The target is a lipocalin-like domain-containing protein.

Target sequence: MGKIRLFLVALLMAITLNSMAQGKTAPDTQRDYYMYSYIEVRWANKANGEQCFVILMSPGENGQQRPSIMKTTDGRAIVVRNMMEGLAYLEVNGWEILEPRSEGGTGKWIVRKKISFADLSKIVEANTTYETIIPKVQLTLSEKTLKVDYE

Starting minibinder sequence: SLEPAERVAMEYLVSQARDIMVKYNLKNEKDREKIKEELRKYLKNKFGLSLSDDDMDELVDMVIKMYKEHPPQFDLIGFLAMYGLLDLDN

Co-folded model of the target and the binder:
Amino acid sequence: MGKIRLFLVALLMAITLNSMAQGKTAPDTQRDYYMYSYIEVRWANKANGEQCFVILMSPGENGQQRPSIMKTTDGRAIVVRNMMEGLAYLEVNGWEILEPRSEGGTGKWIVRKKISFADLSKIVEANTTYETIIPKVQLTLSEKTLKVDYE
Amino acid sequence: SLEPAERVAMEYLVSQARDIMVKYNLKNEKDREKIKEELRKYLKNKFGLSLSDDDMDELVDMVIKMYKEHPPQFDLIGFLAMYGLLDLDN
């Protein structure tokens, strides 16, 4: 056990140096990390026509901002009987319900779930790319749209 | 129990080891030995770190224990699939 604990300290030092050499954020041992999501608990129709509630999560499948129905790992939709049961399901599964989204009315919340730095970093690495050339960024007051122009 | 720095290192290792462990049956001793050797190679190649065989056995036991502590109603694979990090190829 003593050798393993020394090894773990050495491993953390090596991880930190490797992350810094790659221009990445080093692990901070003194904070919690979270994965955030927007959710809506919304009524829906089952395939057999029965009404139920589903949990819409954004970002959805494939990291798209468009919301998608929360599913099990084998692809089955999670259905509940009402909005409060949707929130209870989320809490039982480790989601902290923060505050209602100011946009879009009732049934919408910001939620978060604890995640290790390592797992969060894995998610960031998988979903983040860096342009090889500094783009020309054009902003106009009338567009309120950021465009990435390539040459 | 582990100090924060030690915990961060363990969590990092478990996160990396998931890609190894999903290929194997954790109840099979031959598969456990394969996991140990892949993890040894990973640590050596990526970080230049090594442990004795006995210490590697202890480390593997800790990694497997921490891997099994996922909540029954939710696992990392489902979480990653939700965020588009795991392509559930048909």
């Amino acid at each position: 056990m003593g050798k393993i604990r020394l090894f773990l300290v050495a491993l953390l030092m090596a991880i930190t140096l490797n992350s810094m050499a790659q221009g990445k954020t080093a692990p901070d041992t003194q904070r919690d990390y979270y994965m955030y999501s927007y959710i809506e608990v919304r009524w829906a129709n089952k395939a057999n026509g029965e009404q139920c509630f589903v949990i819409l999560m954004s970002p959805g499948e494939n990291g798209q901002q468009r919301p998608s129905i929360m599913k099990t790992t084998d692809g089955r939709a999670i259905v509940v009987r009402n909005m409060m049961e949707g929130l209870a399901y989320l809490e039982v599964n480790g989601w902290e319900i923060l505050e209602p989204r100011s946009e879009g009315g009732t049934g919408k919340w910001i939620v978060r779930k604890k995640i290790s730095f390592a797992d969060l970093s894995k998610i960031v690495e998988a979903n983040t790319t860096y342009e090889t050339i500094i783009p020309k960024v054009q902003l106009t007051l009338s567009e309120k749209t950021l465009k990435v122009d390539y040459e | 129990s582990l100090e924060p720095a030690e915990r961060v290192a363990m969590e990092y290792l478990v996160s990396q080891a998931r890609d190894i462990m999903v290929k194997y049956n954790l109840k099979n001793e031959k598969d456990r030995e394969k996991i140990k050797e892949e993890l040894r190679k990973y640590l050596k190649n990526k970080f230049g770190l090594s442990l004795s065989d006995d210490d590697m056995d202890e480390l593997v036991d800790m990694v497997i224990k921490m891997y099994k502590e996922h909540p029954p109603q939710f696992d990392l694979i489902g979480f990653l699939a939700m965020y588009g990090l795991l392509d559930l190829d048909n």

Every structure and binding effect described here is a computed prediction, and none has been measured.

Problem: In the starting binder, Ala5 grazes target Leu12 and Thr29, while Met10 rests on target Leu8. What do A5L and M10E do together?

Solution: The design is predicted to bind far worse, and the starting sequence remains the current lead. No reliable pose emerges. A charge beside the target's leucine or crowding at position 5 could be responsible.

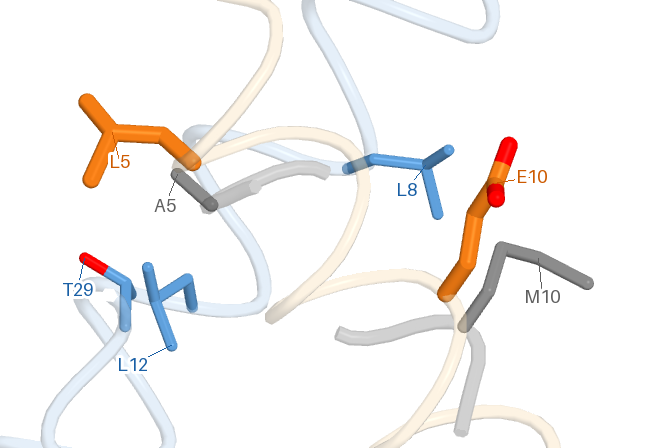
A5L and M10E near target Leu8, Leu12 and Thr29, with old side chains in gray, new ones in orange and target residues in blue. Dashes in these pictures mark polar contacts in a single prediction; only those that persist from model to model count as bonds in the text.

Problem: Binder Pro4 just reaches target Thr29, and binder Phe79 packs against target Met35, Ile115 and Ile123. How does a design with P4A and F79P fare?

Solution: It ranks higher and becomes the current lead. The binder shifts, with Ala4 settling against target Thr29 and binder Arg7 hydrogen-bonding to that threonine's backbone. Pro79 only brushes target Ser68. A closer fit of the first helix may outweigh the lost aromatic packing, though neither substitution can be credited alone.

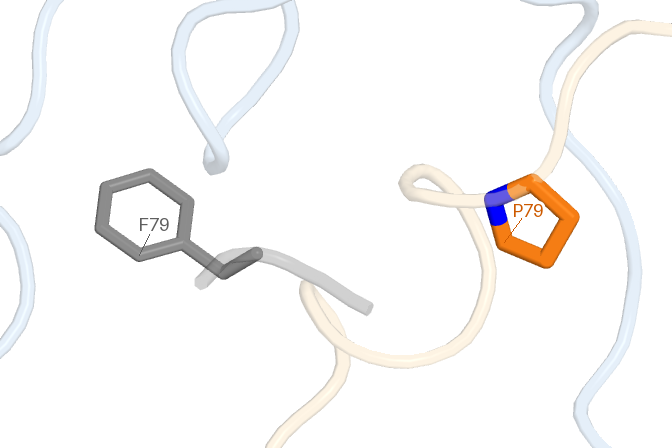
F79P, with no target residue near enough to be drawn.

Problem: Binder Ser15, in the first helix, sits against target Ala118 and hydrogen-bonds to Asp119 and Lys122. The binder's terminal Asn90 has no lasting contact. What follows from S15L with N90Q?

Solution: Predicted affinity falls sharply, and the binder cannot be placed with confidence. Leucine is bulkier than serine and has no hydroxyl to offer the two charged partners, which makes S15L the likelier cause.

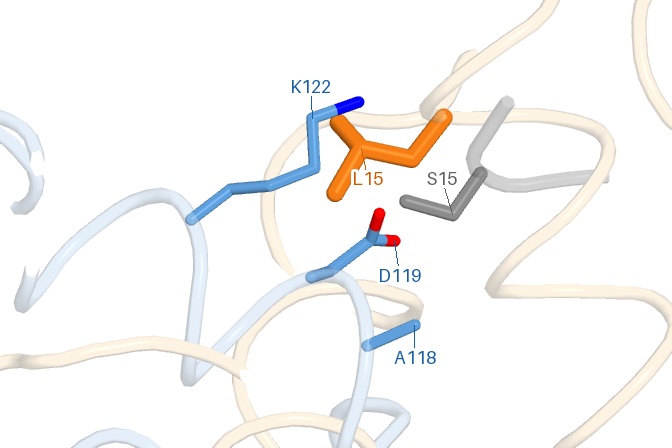
S15L beside target Ala118, Asp119 and Lys122.

Problem: Leu80, in the binder's fifth helix, lightly touches target Ser68. What is the effect of L80G?

Solution: The substitution is predicted to be neutral and is not kept. The pose moves, leaving Gly80 in faint contact with target Glu61. The leucine side chain apparently contributes little in this design.

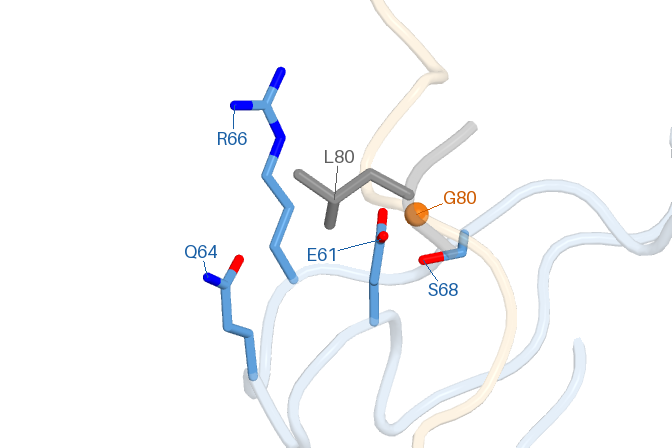
L80G with target Glu61, Gln64, Arg66 and Ser68.

Problem: What if L80G is combined with S15N, replacing the binder serine that bonds to target Asp119 and Lys122?

Solution: This design ranks lower than the current lead. Asn15 still touches target Ala118 and bonds to Asp119, but the bonds to Lys122 are gone. Since L80G alone is neutral, S15N probably causes the drop. Being polar seems insufficient here, perhaps because the longer amide cannot reproduce serine's geometry.

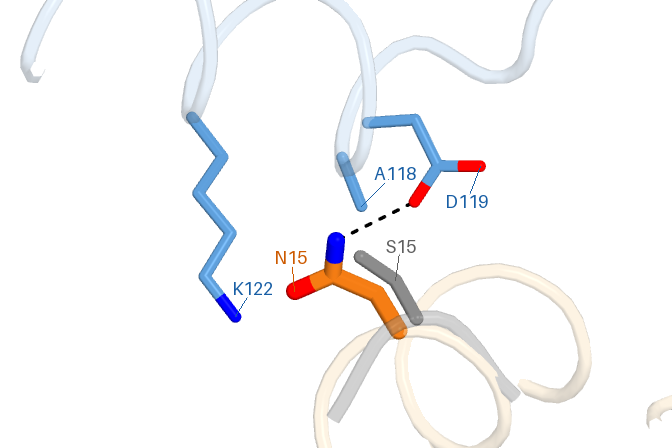
S15N beside target Ala118, Asp119 and Lys122.

Problem: Asp87, in the binder's tail, has only a glancing contact with target Asn45. How does D87S compare?

Solution: Predicted affinity is about the same, so the current lead stays. The binder repositions and Ser87 finds no steady partner, suggesting that this peripheral charge matters little.

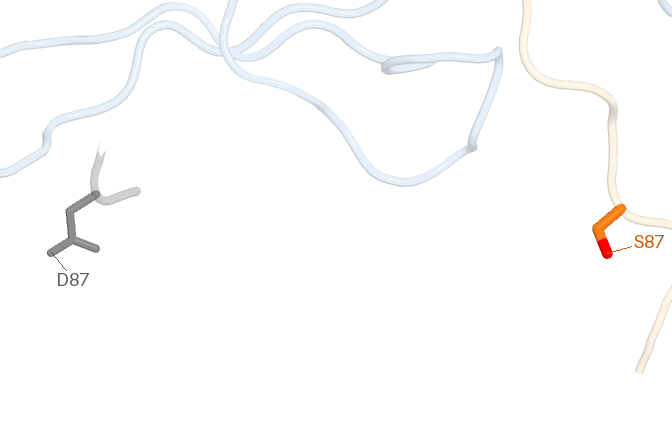
D87S, with no target residue close enough to show.

Problem: Leu59, in the binder's third helix, lies against target Ile4, and Leu76, in its fourth, grazes target Lys71. What happens with L59Y and L76Q?

Solution: The pair is predicted to destabilize the complex. In an altered pose, Tyr59 lies against target Phe7, and Gln76 skims target Lys71, Thr72, Thr73 and Tyr89. Despite some gains elsewhere, binder Leu43 loses target Leu11 and binder Leu49 loses target Phe7. The large ring may disturb the leucines that cradle the target's N-terminal helix.

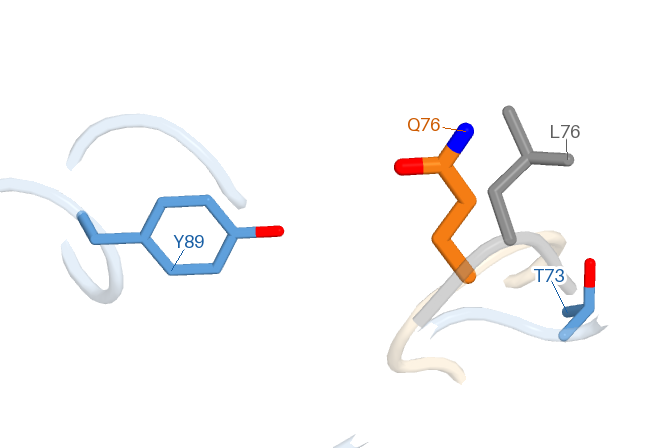
L76Q with target Thr73 and Tyr89.

Problem: The binder's loop residue Leu51 contacts target Phe7, and its Leu59 contacts target Ile4. How do L51V and L59F affect the design?

Solution: It ranks far lower, with no dependable model of the complex. Both positions stay hydrophobic, so shape is the likely issue: valine has less reach than leucine, and phenylalanine needs more room.

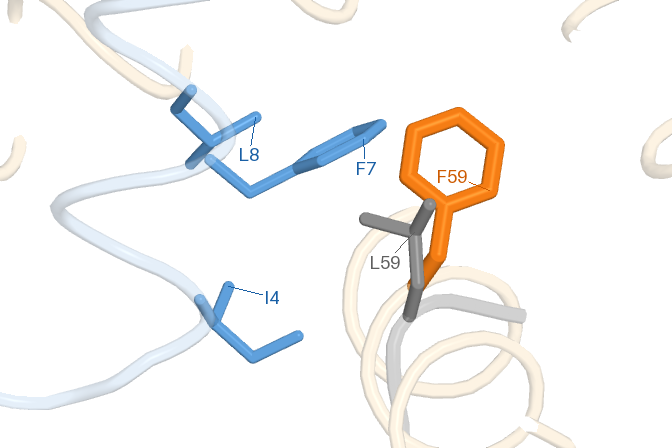
L59F near target Ile4, Phe7 and Leu8.

Problem: In the current lead, neither binder Phe74, in the fourth helix, nor Asp89, in the tail, touches the target consistently. What do F74H and D89S do?

Solution: The ranking hardly moves, and neither is carried forward. As the pose adjusts, His74 meets target Tyr89, while binder Ile77 and Pro79 reach target Thr73 and Met35, respectively. The contacts do not explain why these additions bring no predicted benefit.

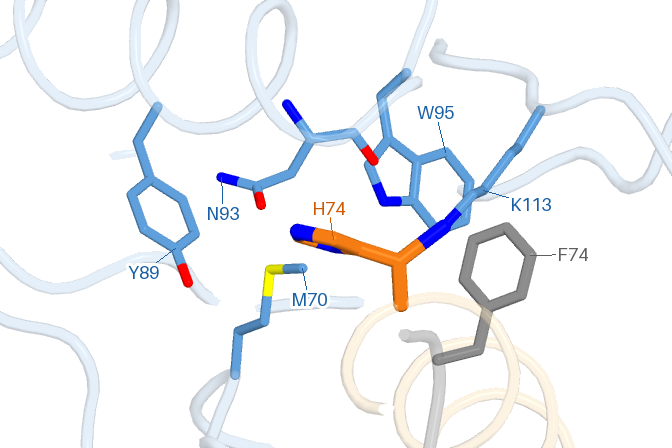
F74H among target Met70, Tyr89, Asn93, Trp95 and Lys113.

Problem: Binder Leu59 rests on target Ile4, and the binder's loop residue Gly78 brushes target Ser68. What comes of L59Y with G78D?

Solution: The combination is predicted to be strongly deleterious and yields no trustworthy pose. Each design with an aromatic residue at position 59 has lost ground, hinting at limited space, but each carries another substitution too. Here, replacing glycine could also strain the loop.

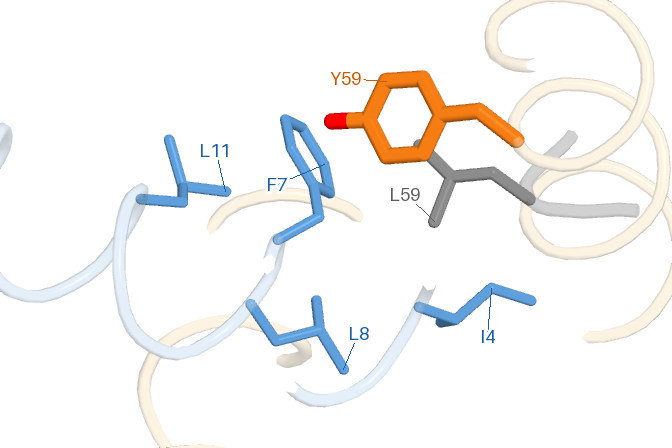
L59Y near target Ile4, Phe7, Leu8 and Leu11.

Problem: Asp55, in the binder's third helix, lies against target Lys3. What does D55A do?

Solution: The design is predicted to bind about equally well, and Asp55 is retained. After a shift in pose, Ala55 grazes target Ile4 and binder Ile77 meets target Trp95. Either the contact with the lysine is worth little or the new packing offsets its loss.

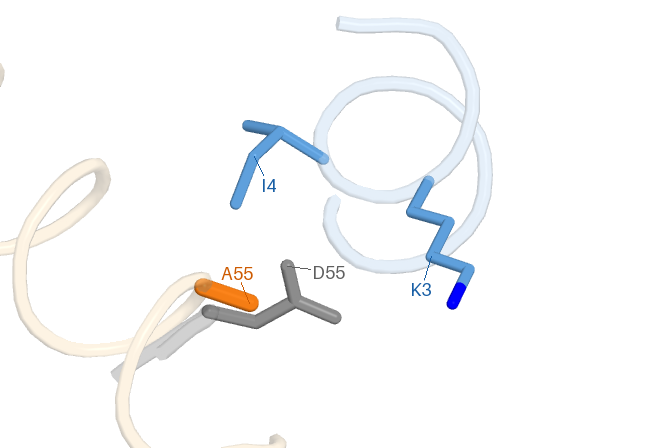
D55A beside target Lys3 and Ile4.

Problem: Phe47, in the binder's second helix, packs against target Leu11, Ala14, Ile15 and Asn18. How does F47Q fare?

Solution: Predicted affinity rises sharply, making this design the current lead. Gln47 keeps contact with target Leu11 and forms a hydrogen bond to Asn18. The pose also shifts, bringing binder Tyr12 onto target Pro27 and binder Asp55 onto target Ile4. Glutamine probably suits this spot because the target helix turns from hydrophobic to polar here: its methylene groups can pack while its amide pairs with the asparagine, as a phenyl ring cannot.

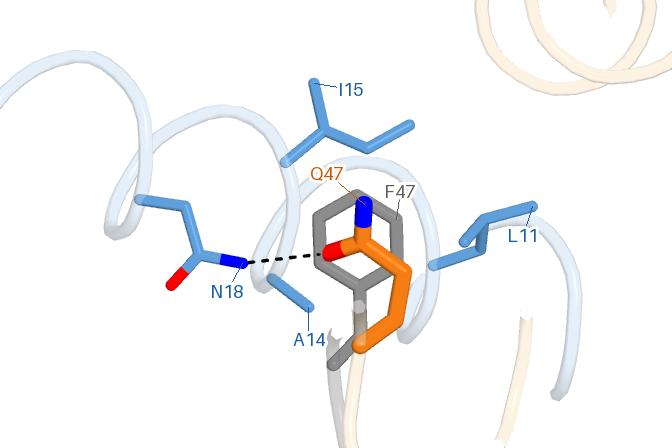
F47Q with target Leu11, Ala14, Ile15 and Asn18.

Problem: Binder Tyr12 now touches target Ile15, Pro27 and Ala118, while binder Leu76 skims target Ser68, Met70 and Lys71. What is the result of Y12S with L76V?

Solution: The design is predicted to bind much worse, and its placement is uncertain. Serine is too small to span the separate target segments that tyrosine bridges, so a gap at position 12 is the more plausible explanation.

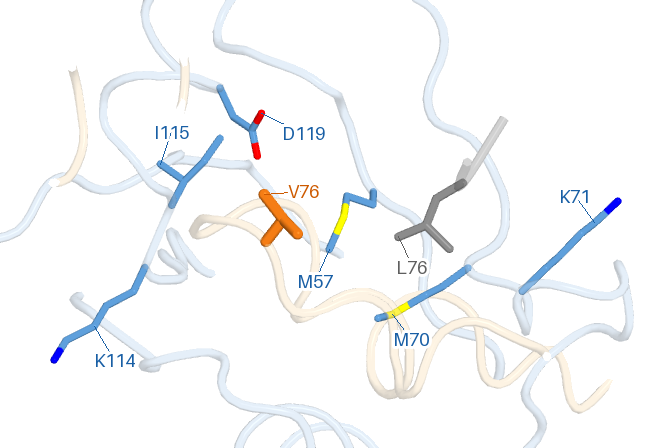
L76V with target Met57, Met70, Lys71, Lys114, Ile115 and Asp119.

Problem: In the current lead, binder Phe74 rests on target Met35 and Ile115, and binder Ile77 just reaches target Ser68. What do F74Y and I77F bring?

Solution: Together they are predicted to stabilize the complex, and the design takes over as the current lead. In the new pose, Tyr74 hydrogen-bonds to the backbone of target Val92 and lies against Asn93 and Lys113. Phe77 covers target Met70, Lys71 and Thr72. The added hydroxyl and broad ring may anchor the fourth helix well enough to offset a lost salt bridge between binder Asp19 and target Lys122. Their separate contributions are unknown.

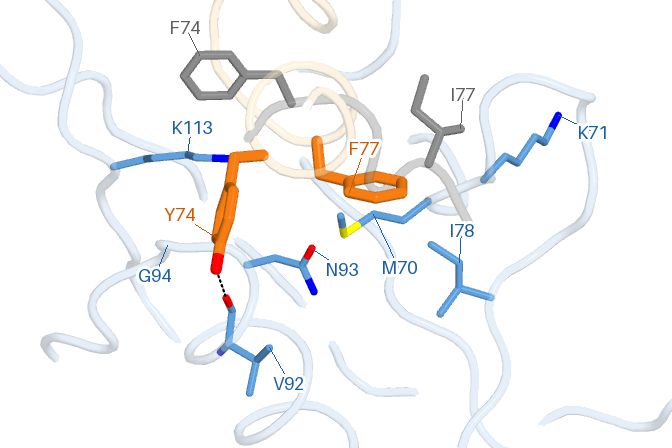
F74Y and I77F among target Met70, Lys71, Ile78, Val92, Asn93, Gly94 and Lys113.

Problem: The binder's loop residue Ser50 grazes target Phe7, and Tyr83, in its fifth helix, nestles against target Met35, Pro59 and Ile123. How do S50Y and Y83I compare?

Solution: The design ranks lower. Tyr50 still only grazes target Phe7, and Ile83 has no steady contact. The binder shifts, and its Tyr74, Phe77 and Pro79 each lose some packing. Isoleucine may be too short to reach the patch that tyrosine occupies.

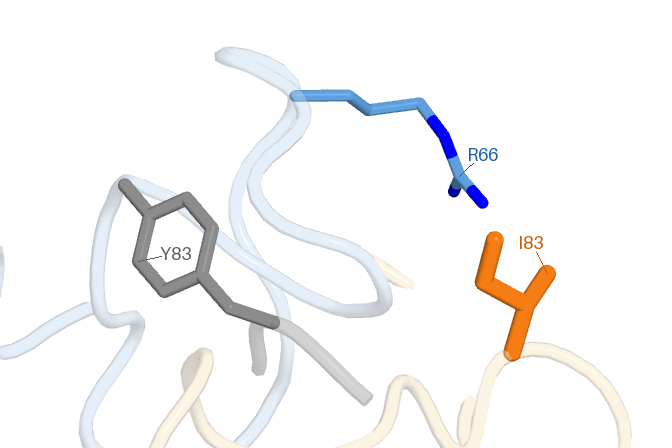
Y83I with target Arg66.

Problem: Binder Glu6 touches target Arg5 and Leu8, forming a salt bridge with the arginine. Binder Ser15 still bonds to target Asp119 and Lys122. What happens with E6S and S15I?

Solution: Predicted affinity falls steeply. Ser6 retains only target Leu8, while Ile15 presses against target Ala118 and Asp119 without hydrogen bonds. Removing polar anchors at two points along the first helix probably loosens it, though the blame cannot be apportioned.

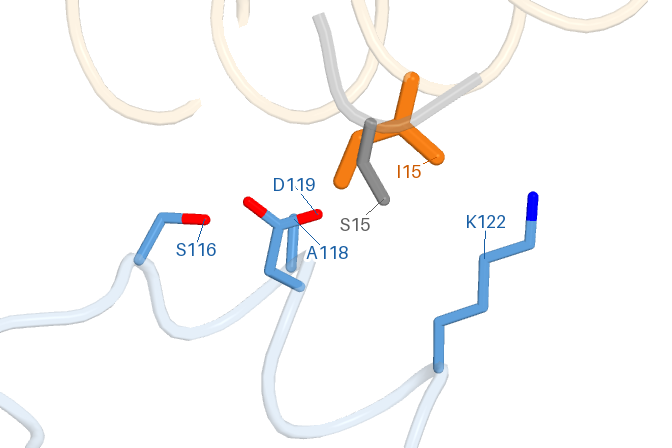
S15I beside target Ser116, Ala118, Asp119 and Lys122.

Problem: Binder Leu76 now lies on target Thr73, and binder Ser15 contacts target Ala118, Asp119 and Lys122. What do S15W and L76Q do?

Solution: They are predicted to destabilize the complex greatly, and no convincing pose is found. Tryptophan is probably too large for the serine's site, in keeping with the other replacements there, although L76Q may add to the loss.

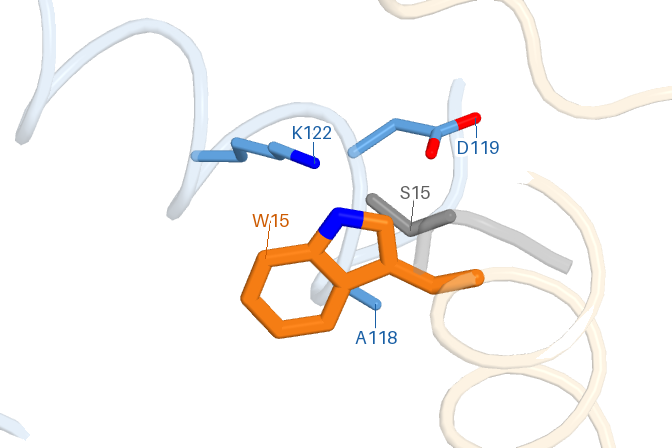
S15W beside target Ala118, Asp119 and Lys122.

Problem: Ala9, in the binder's first helix, sits against target Leu8 and Leu11. What is the effect of A9D?

Solution: This substitution alone is predicted to be highly deleterious, leaving no well-defined complex. Aspartate would likely bury a charge among leucines, shedding its water with no polar partner in return.

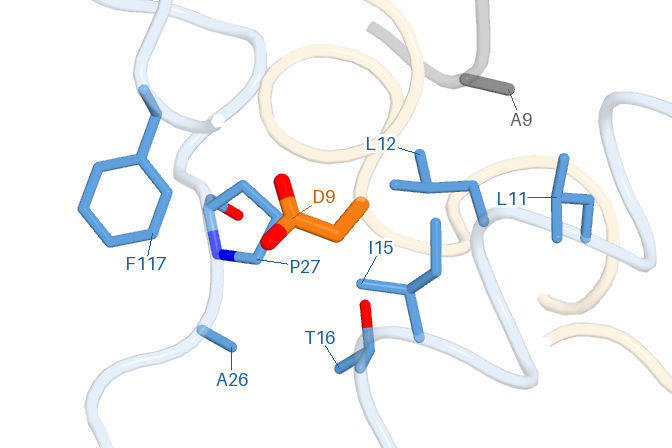
A9D with target Leu11, Leu12, Ile15, Thr16, Ala26, Pro27 and Phe117.

The best design overall carries P4A, F47Q, F74Y, I77F and F79P. It is predicted to bind far better than the starting binder, and its interface is modelled with confidence.

Final sequence: SLEAAERVAMEYLVSQARDIMVKYNLKNEKDREKIKEELRKYLKNKQGLSLSDDDMDELVDMVIKMYKEHPPQYDLFGPLAMYGLLDLDN

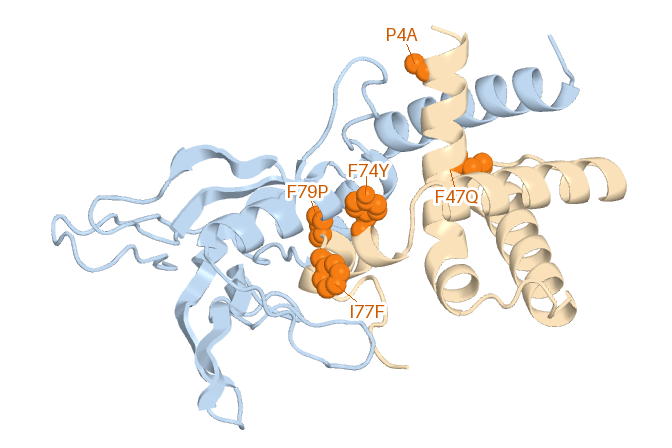
The whole final complex, with the target in pale blue, the binder in pale orange and side chains that differ from the start as orange spheres.

The predictions favor a binder that holds the target's hydrophobic N-terminal helix with closely fitting, uncharged side chains. These include a small Ala9 against target Leu8 and Leu11, an aromatic Tyr12 reaching target Ile15, and leucines at binder positions 43, 49 and 51 around target Phe7. Polar partners suit the ends of that helix. Binder Glu6 pairs with target Arg5, and binder Gln47, the clearest single gain, bonds to target Asn18.

Elsewhere, the models favor a small hydrogen-bonding serine at binder position 15, facing target Asp119 and Lys122. They also favor aromatic residues in the binder's later helices: Tyr74 bonding to the backbone of target Val92, Phe77 on the target loop from Met70 to Thr72, and Tyr83 against target Met35, Pro59 and Ile123. Binder Ala4 and Pro79 are supported only as a pair, as are Tyr74 and Phe77.

The predictions argue most directly against aspartate at binder position 9. Evidence from paired substitutions also discourages larger residues at 15, aromatic rings at 59, a negative charge at 10, and loss of the tyrosines at 12 and 83.